Mutating a nanobody against a bacterial PDZ domain-containing protein

The target was a PDZ domain-containing protein from a Deltaproteobacteria bacterium: MEYPITPTDLRNLMSGEGGVDLERIVENGKQVAMRVVGVSPGTTAARLGARNGDTIETINDMPLSSVAEAYRIAAAVAKEPRIVIKGKRGDEPYETVLRFQA

The starting nanobody, numbered sequentially along its chain: QVQLVESGGSLVQPGGSLRLSCAASGRTSSIVKVGWFRQAPGKEREFVAAINWSSGSTNYADSAKGRFTLSRDNTKNTVYLQMNSLKPDDTAVYYCAALGLPFSDRYEDNYEYWGQGTQVTVSS

Backbone model:
């Protein structure tokens, strides 16, 4: 699915006002993904297609392999025309594209 | 960068109350959540409570529910932990911490910035 976003939407998501939290998914002592939690109706995250229980494995092909990597990814995607989120919804792979409007 | 300074740690009697403060400075606009953790002697550091910087929403560890109240004063960039009905088991160094992405607030590894801690001692 593809959703238009604004810089304000991204700020809301990153500031915690966007209605989403992330939990680490750890396998064999290593973070392999993050799980979407805390999404409520009417929030920026819900409008942009996030659902509780979704996992996020990569953003713009960068793996979410640590908290430090997540901070680097956040800085990198702020310069991009779109943010491509990939992971699992239930047992099914999913992709969400967030596109900044010119 | 963000600097955090805790204050208010003291010796109190069982059943007493204490208010801890966490003052944030620097790039405080980057703060998403502030959490409180504590470490008792010989134990691992554990989550106590956290607050979303903008909305004021709070989460508490089970050991804190009903006794501790977390609040914020965004005009002063300060978070307060009001601790009531204190018990000897609450004796610990209390740390405030801040995170800058919308990560789960209960895992210490998610927090980027930490204060140096303030000692709380509950003893008769």
């Amino acid at each position: 699915m593809e959703y238009p976003i604004t810089p304000t939407d991204l700020r809301n998501l990153m500031s915690g006002e966007g209605g989403v939290d992330l939990e680490r998914i750890v396998e064999n002592g290593k973070q392999v993904a993050m799980r979407v939690v805390g999404v409520s109706p009417g929030t920026t995250a819900a409008r942009l297609g996030a659902r509780n229980g979704d996992t996020i494995e990569t953003i713009n092909d960068m793996p979410l392999s640590s908290v430090a990597e997540a901070y680097r990814i956040a800085a990198a995607v702020a310069k991009e025309p779109r943010i491509v989120i990939k992971g699992k919804r239930g047992d099914e792979p999913y992709e969400t594209v967030l596109r900044f409007q010119a | 960068q963000v600097q955090l300074v805790e204050s208010g740690g003291s010796l109190v009697q069982p059943g007493g109350s204490l208010r801890l403060s966490c003052a944030a400075s620097g790039r405080t606009s980057s703060i998403v959540k502030v959490g409180w953790f504590r470490q008792a002697p010989g134990k691992e550091r554990e989550f106590v409570a956290a607050i979303n910087w903008s909305s004021g929403s709070t989460n508490y560890a089970d050991s804190a529910k009903g006794r501790f109240t977390l609040s914020r004063d965004n005009t002063k960039n300060t978070v307060y932990l009001q601790m009531n009905s204190l018990k000897p088991d609450d004796t610990a160094v209390y740390y405030c911490a801040a995170l800058g992405l919308p990560f789960s607030d209960r895992y210490e590894d998610n927090y980027e910035y930490w204060g140096q801690g303030t000692q709380v001692t509950v003893s008769s």

All structures and effects described here are predictions from a structural model and have not been verified by experiment.

The first variant changed the nanobody's V to P at position 32 and Y to H at position 107. V32, in CDR1, rested against target S15, while Y107, in CDR3, only grazed target E23. The pair was predicted to impair binding, and the starting design remained the incumbent. No reliable pose emerged. Proline restricts the backbone and may have distorted CDR1, though its effect could not be separated from the histidine's.

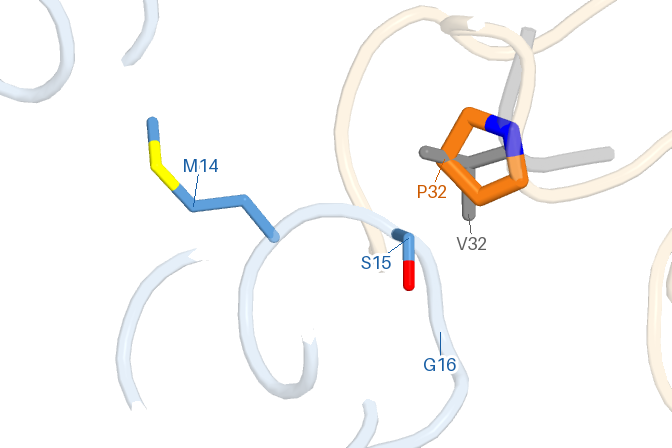
V to P at position 32 near target M14, S15 and G16, with the old side chain gray, the new one orange and target residues blue. These views use one predicted model apiece and draw its polar contacts as dashes; the text goes by what most predictions agree on, which may be fewer bonds.

Three CDR3 mutations came next: G to L at position 100, L to I at position 101 and P to A at position 102. The G100 backbone hydrogen-bonded to target Y71, and L101 lay against target M14, A70 and Y71. P102 touched target M14 and made a backbone hydrogen bond with target L22. The calculation disfavored this variant and left its placement uncertain. Glycine allows unusual backbone angles and proline fixes a bend, so replacing both may have reshaped the loop.

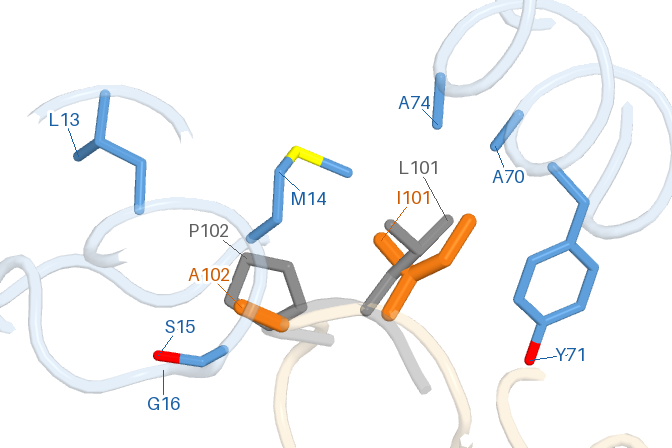
P to A at position 102 and L to I at position 101, with target residues including M14, A70 and Y71.

Another variant combined V to Y at position 32 with D to A at position 109. V32 contacted target S15, and D109 in CDR3 formed a salt bridge with target R24. Binding was predicted to suffer, and the model found no dependable pose. Alanine cannot pair with a charge, and tyrosine may be too bulky beside the target helix. Either could account for the result.

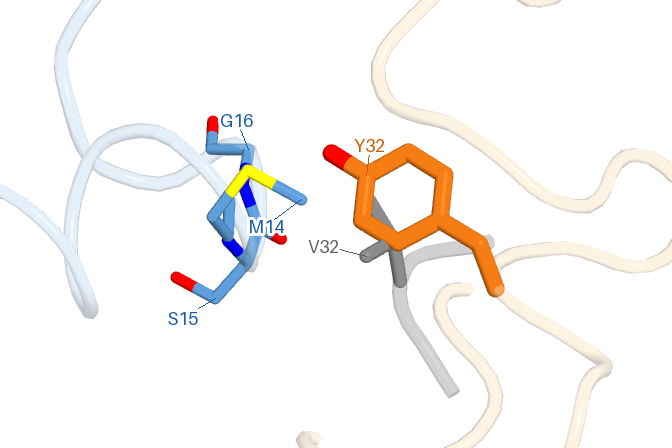
V to Y at position 32 beside target M14, S15 and G16.

L to W at position 99 was then paired with S to M at position 104, both in CDR3. L99 brushed target Y71, and S104 bonded backbone to backbone with L22 in a target strand. This variant was disfavored by the calculation, with no settled binding mode. Methionine can make the same backbone bond, so crowding by one or both larger side chains was a plausible cause.

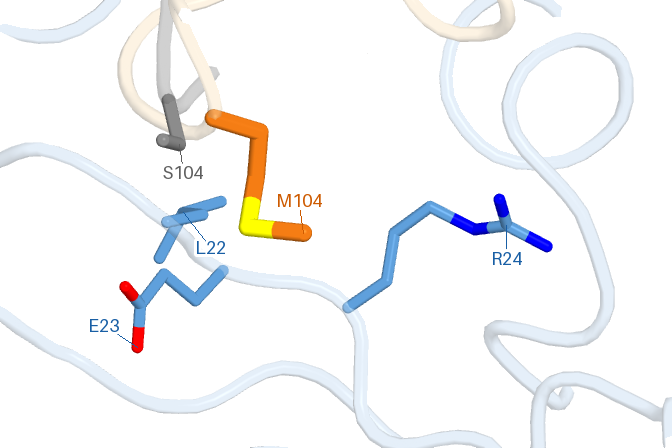
S to M at position 104 near target L22, E23 and R24, with the variant laid onto the earlier design's pose.

The next mutations were K to T at position 33 and Y to F at position 107. K33 in CDR1 formed a salt bridge with target D21, and Y107 sat at the edge of target E23. Together they were predicted to impair binding, and the complex could not be modelled with confidence. Threonine lacks lysine's charge and reach, which may have mattered, although the tyrosine's hydroxyl was removed too.

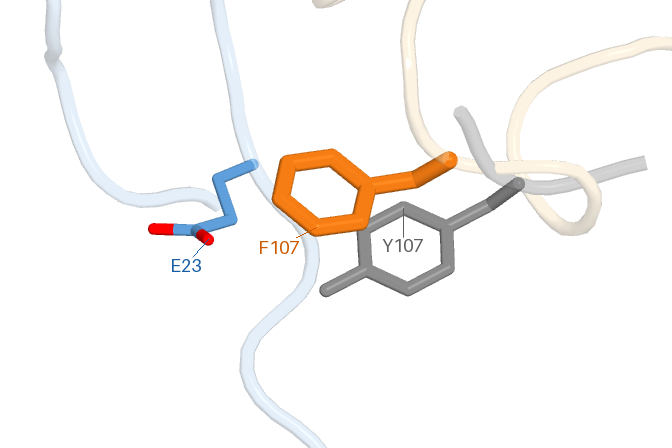
Y to F at position 107 next to target E23.

N to R at position 52 came with E to L at position 112. N52 in CDR2 hydrogen-bonded to the backbone of target G16, and E112 in CDR3 lay against target Y71. The calculation favored this variant, which became the incumbent. R52 kept the hydrogen bond and also leaned on target G16, while L112 retained the contact with target Y71. Leucine probably suits an aromatic neighbor better than glutamate does, and arginine may complement the nearby acidic target residues. Neither mutation was tested alone.

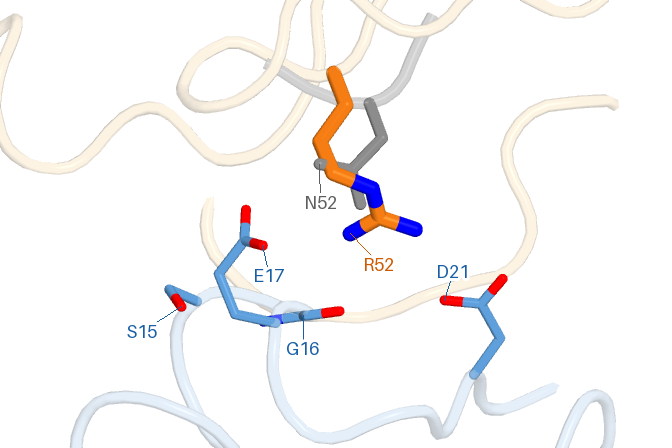
N to R at position 52 with target S15, G16, E17 and D21.

On that background, L to I at position 101 was combined with L to V at position 112. L101 now contacted A70, Y71 and A74 along a target helix, and L112 contacted the same Y71. The variant was predicted to impair binding and was dropped. Both new residues still met target Y71, but I101 missed target A74, and the nanobody's F103 lost its own contact with Y71. Side chains that branch close to the backbone may have fitted this helix less snugly.

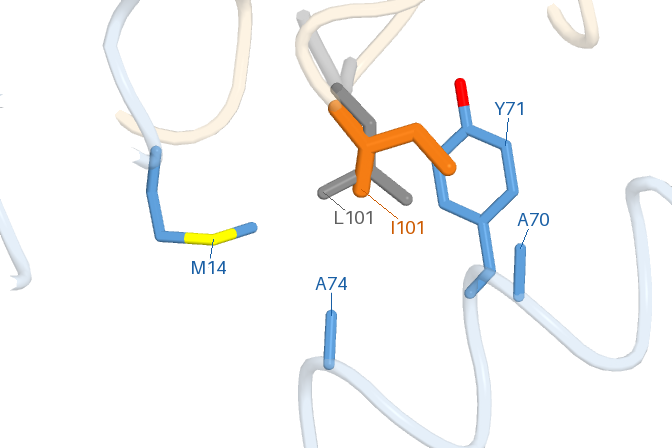
L to I at position 101 with target M14, A70, Y71 and A74.

The following variant made K to N at position 33 and F to Y at position 103. K33 paired with target D21, while F103 in CDR3 sat among target L22, M34, V67, A70 and Y71. The calculation disfavored the pair and gave no trustworthy pose. Asparagine cannot form the salt bridge, and tyrosine would bring a hydroxyl into a largely nonpolar pocket, so both were possible liabilities.

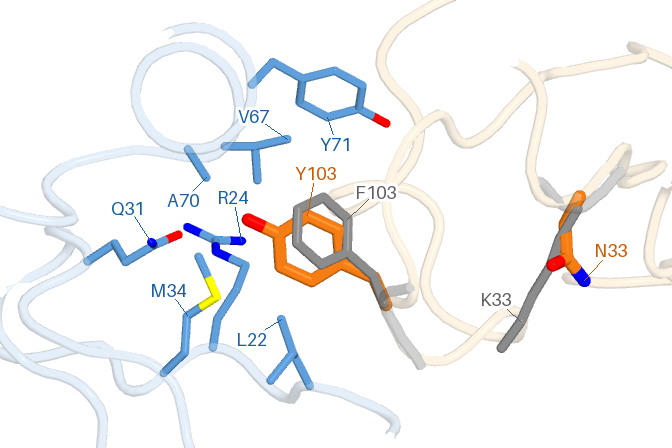
F to Y at position 103 and K to N at position 33, with target residues including L22, M34, V67 and Y71.

G to D at position 100 was tried with Y to L at position 107. The G100 backbone bonded to target Y71, and Y107 by now rested on target E23. These mutations were predicted to impair binding severely, and no clear pose remained. Position 100 may have little room for a side chain, which would also fit the earlier leucine variant, but the loss of the nanobody's tyrosine could have contributed.

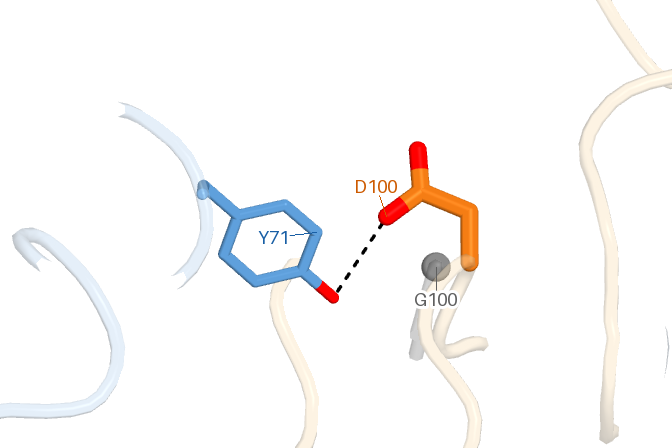
G to D at position 100 beside target Y71.

L to I at position 101 returned, this time with L to Y at position 112. The incumbent's L101 touched target A70, Y71 and A74, and its L112 touched target Y71. This combination was disfavored by the calculation. Y112 spread over target V67, A68 and Y71, and the nanobody's S55 gained a hydrogen bond to target E17. Yet I101 again missed target A74, and F103 again left target Y71. The repeated pattern cast suspicion on isoleucine and showed that added contacts need not improve a prediction.

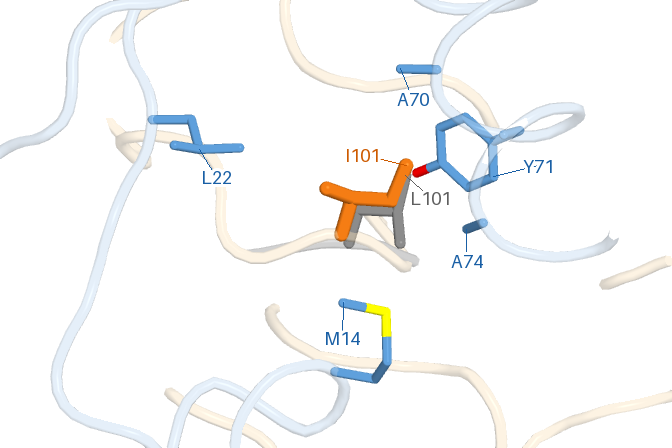
L to I at position 101 with target M14, L22, A70, Y71 and A74.

V to M at position 32 was then joined with L to F at position 101. V32 lay against target S15, and L101 against target A70, Y71 and A74. The calculation strongly disfavored the variant and could not place it reliably. Both replacements were nonpolar but larger, suggesting that shape mattered as well as hydrophobicity at one or both sites.

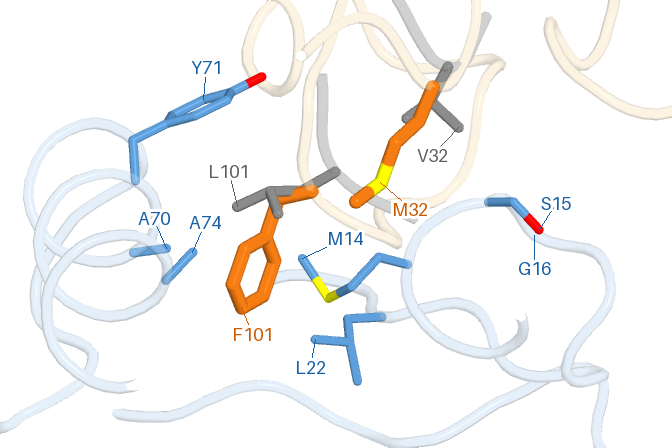
L to F at position 101 and V to M at position 32, with target residues including S15, A70, Y71 and A74.

Next came K to H at position 33 and S to K at position 54. K33 made its salt bridge with target D21, and S54 in CDR2 hydrogen-bonded to E17 in a target loop. The pair was predicted to impair binding, with the pose left in doubt. Lysine at 54 could in principle suit a glutamate, so the likelier cause was at 33, where histidine is shorter than lysine and mostly uncharged.

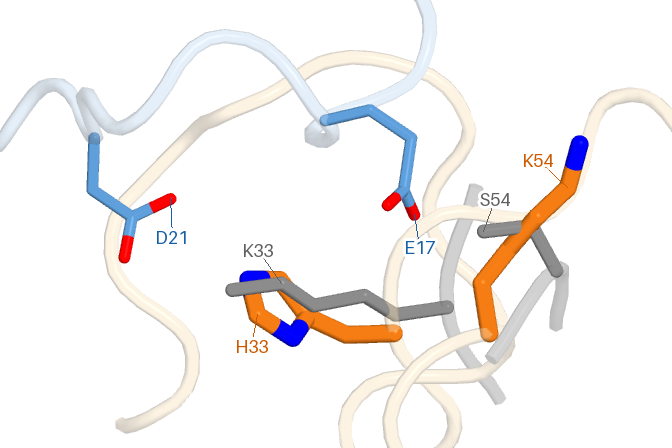
S to K at position 54 and K to H at position 33, with target E17 and D21.

Another variant introduced F to W at position 103 and N to W at position 110. F103 occupied the pocket lined by target L22, M34, V67, A70 and Y71, while N110 in CDR3 lightly touched target L22, R24, V67 and Y71. Predicted binding was greatly impaired, and no convincing pose was found. The positions faced overlapping parts of the target, and two tryptophans may have overfilled that space.

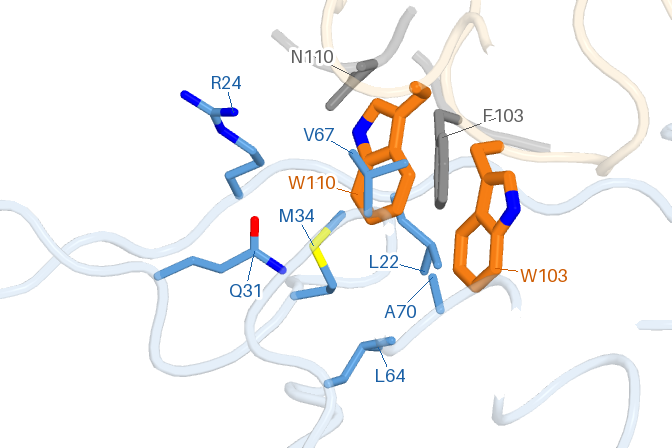
F to W at position 103 and N to W at position 110, with target residues including L22, R24, M34 and V67.

S to R at position 54 was combined with F to L at position 103. S54 bonded to target E17, and F103 sat in the same nonpolar pocket. The variant was predicted to improve binding and took over as the incumbent. R54 lay along target S15 and E17, and the nanobody's S55 picked up a hydrogen bond to E17. L103 kept only target M34, and L101 lost target A74. Arginine near the acidic loop may have helped, but the contacts did not readily explain the gain.

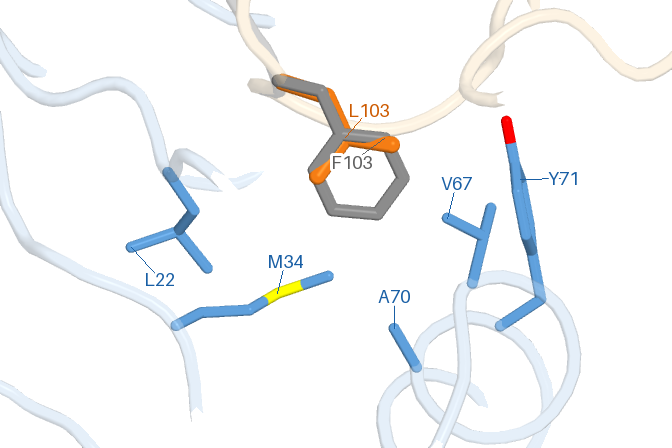
F to L at position 103 with target L22, M34, V67, A70 and Y71.

V to Q at position 32 was then tested with P to Y at position 102. V32 touched target S15, while P102 touched target M14 and bonded to the backbone of target L22. The calculation disfavored this variant by a wide margin, leaving no credible pose. Tyrosine may have both crowded the target helix and loosened the bend that presented the nanobody's backbone to the strand. Glutamine's share of the effect was unknown.

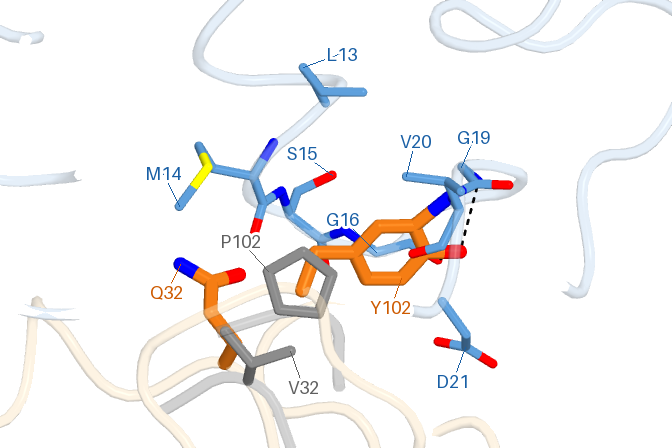
P to Y at position 102 and V to Q at position 32, with target residues including M14, S15 and G16.

S to G at position 104 accompanied N to F at position 110. S104 held the backbone bond to target L22, and N110 only skimmed target R24, V67 and Y71. The calculation favored the pair, making it the new incumbent. G104 preserved the bond, and F110 settled against target R24, M34 and V67. Elsewhere, R54 left target S15 and formed a salt bridge with target E17, S55 lost its bond to E17, and Y107 gained one to target E23. The phenyl ring plausibly covered nonpolar surface that asparagine had left unused.

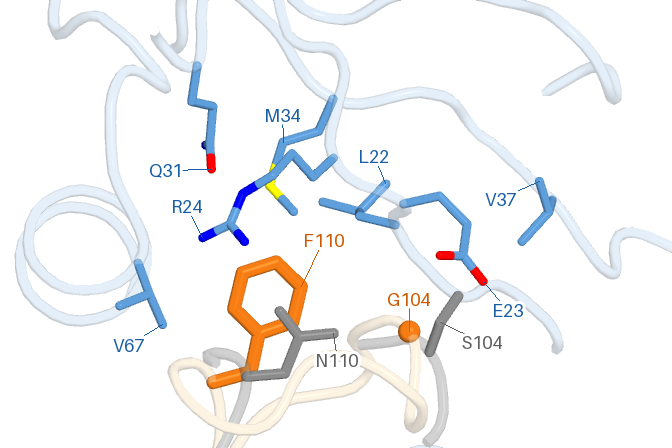
N to F at position 110 and S to G at position 104, with target residues including L22, R24, M34 and V67.

A further variant made V to I at position 34, L to M at position 103 and G to S at position 104. The nanobody's V34, in CDR1, had no lasting target contact, L103 by now touched target L22 and M34, and G104 bonded to the backbone of target L22. The trio was predicted to improve binding and became the incumbent. I34 still made no steady contact, while M103 met target M34 and Y71. The restored S104 kept the backbone bond and added packing and a hydrogen bond with target E23. The F110 backbone bonded to target Y71, R54 traded its salt bridge for contact with target S15, and S55 regained its bond to target E17. Flexible methionine may have fitted well beside F110, and serine's return suggested that glycine had not driven the preceding gain.

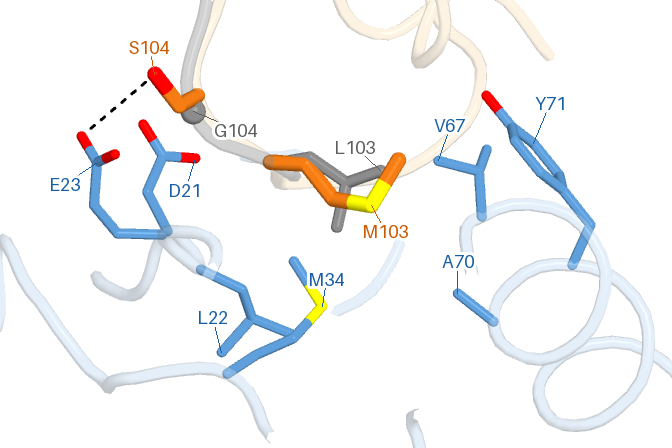
L to M at position 103 and G to S at position 104, with target residues including L22, E23, M34 and Y71.

That variant was the best overall, with a confidently modelled interface and predicted binding far better than the start's. It carried R52, R54, I34, M103, F110 and L112: QVQLVESGGSLVQPGGSLRLSCAASGRTSSIVKIGWFRQAPGKEREFVAAIRWRSGSTNYADSAKGRFTLSRDNTKNTVYLQMNSLKPDDTAVYYCAALGLPMSDRYEDFYLYWGQGTQVTVSS

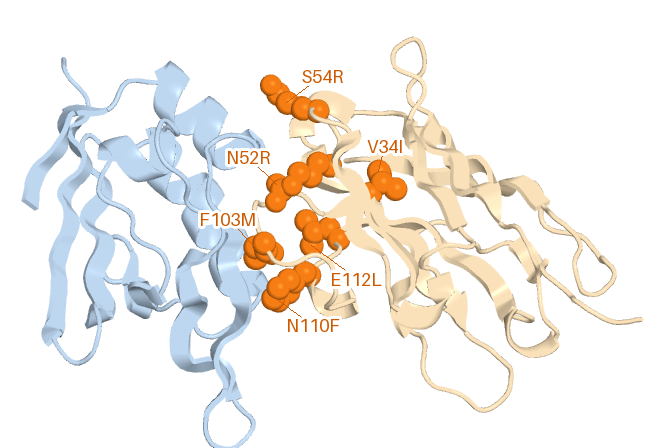
The whole final complex, with the target pale blue, the nanobody pale orange and side chains that differ from the start as orange spheres.

The predictions favored a CDR3 that bonded its backbone to the target while covering the adjacent nonpolar surface. Nanobody positions 102 and 104 paired with target L22, and G100 bonded to target Y71. The preferred residues were glycine at 100, proline at 102 and a small side chain at 104. Around target M34, V67, A70 and Y71, the calculation favored leucine at 101 and 112, methionine or leucine at 103, and phenylalanine at 110.

Complementary charges surrounded that core. In the final model, the nanobody's K33 and R52 paired with target D21, R106 with target E23, and D109 with target R24. R54 and S55 attended to target E17, while the compact V32 sat against target S15.

The predictions argued against replacing the nanobody's V32, K33, G100, L101, P102, Y107 or D109, and against larger aromatic residues at 103, since every variant that did so was disfavored. Because the mutations always came in groups, these preferences are inferences, best supported where different combinations gave the same answer.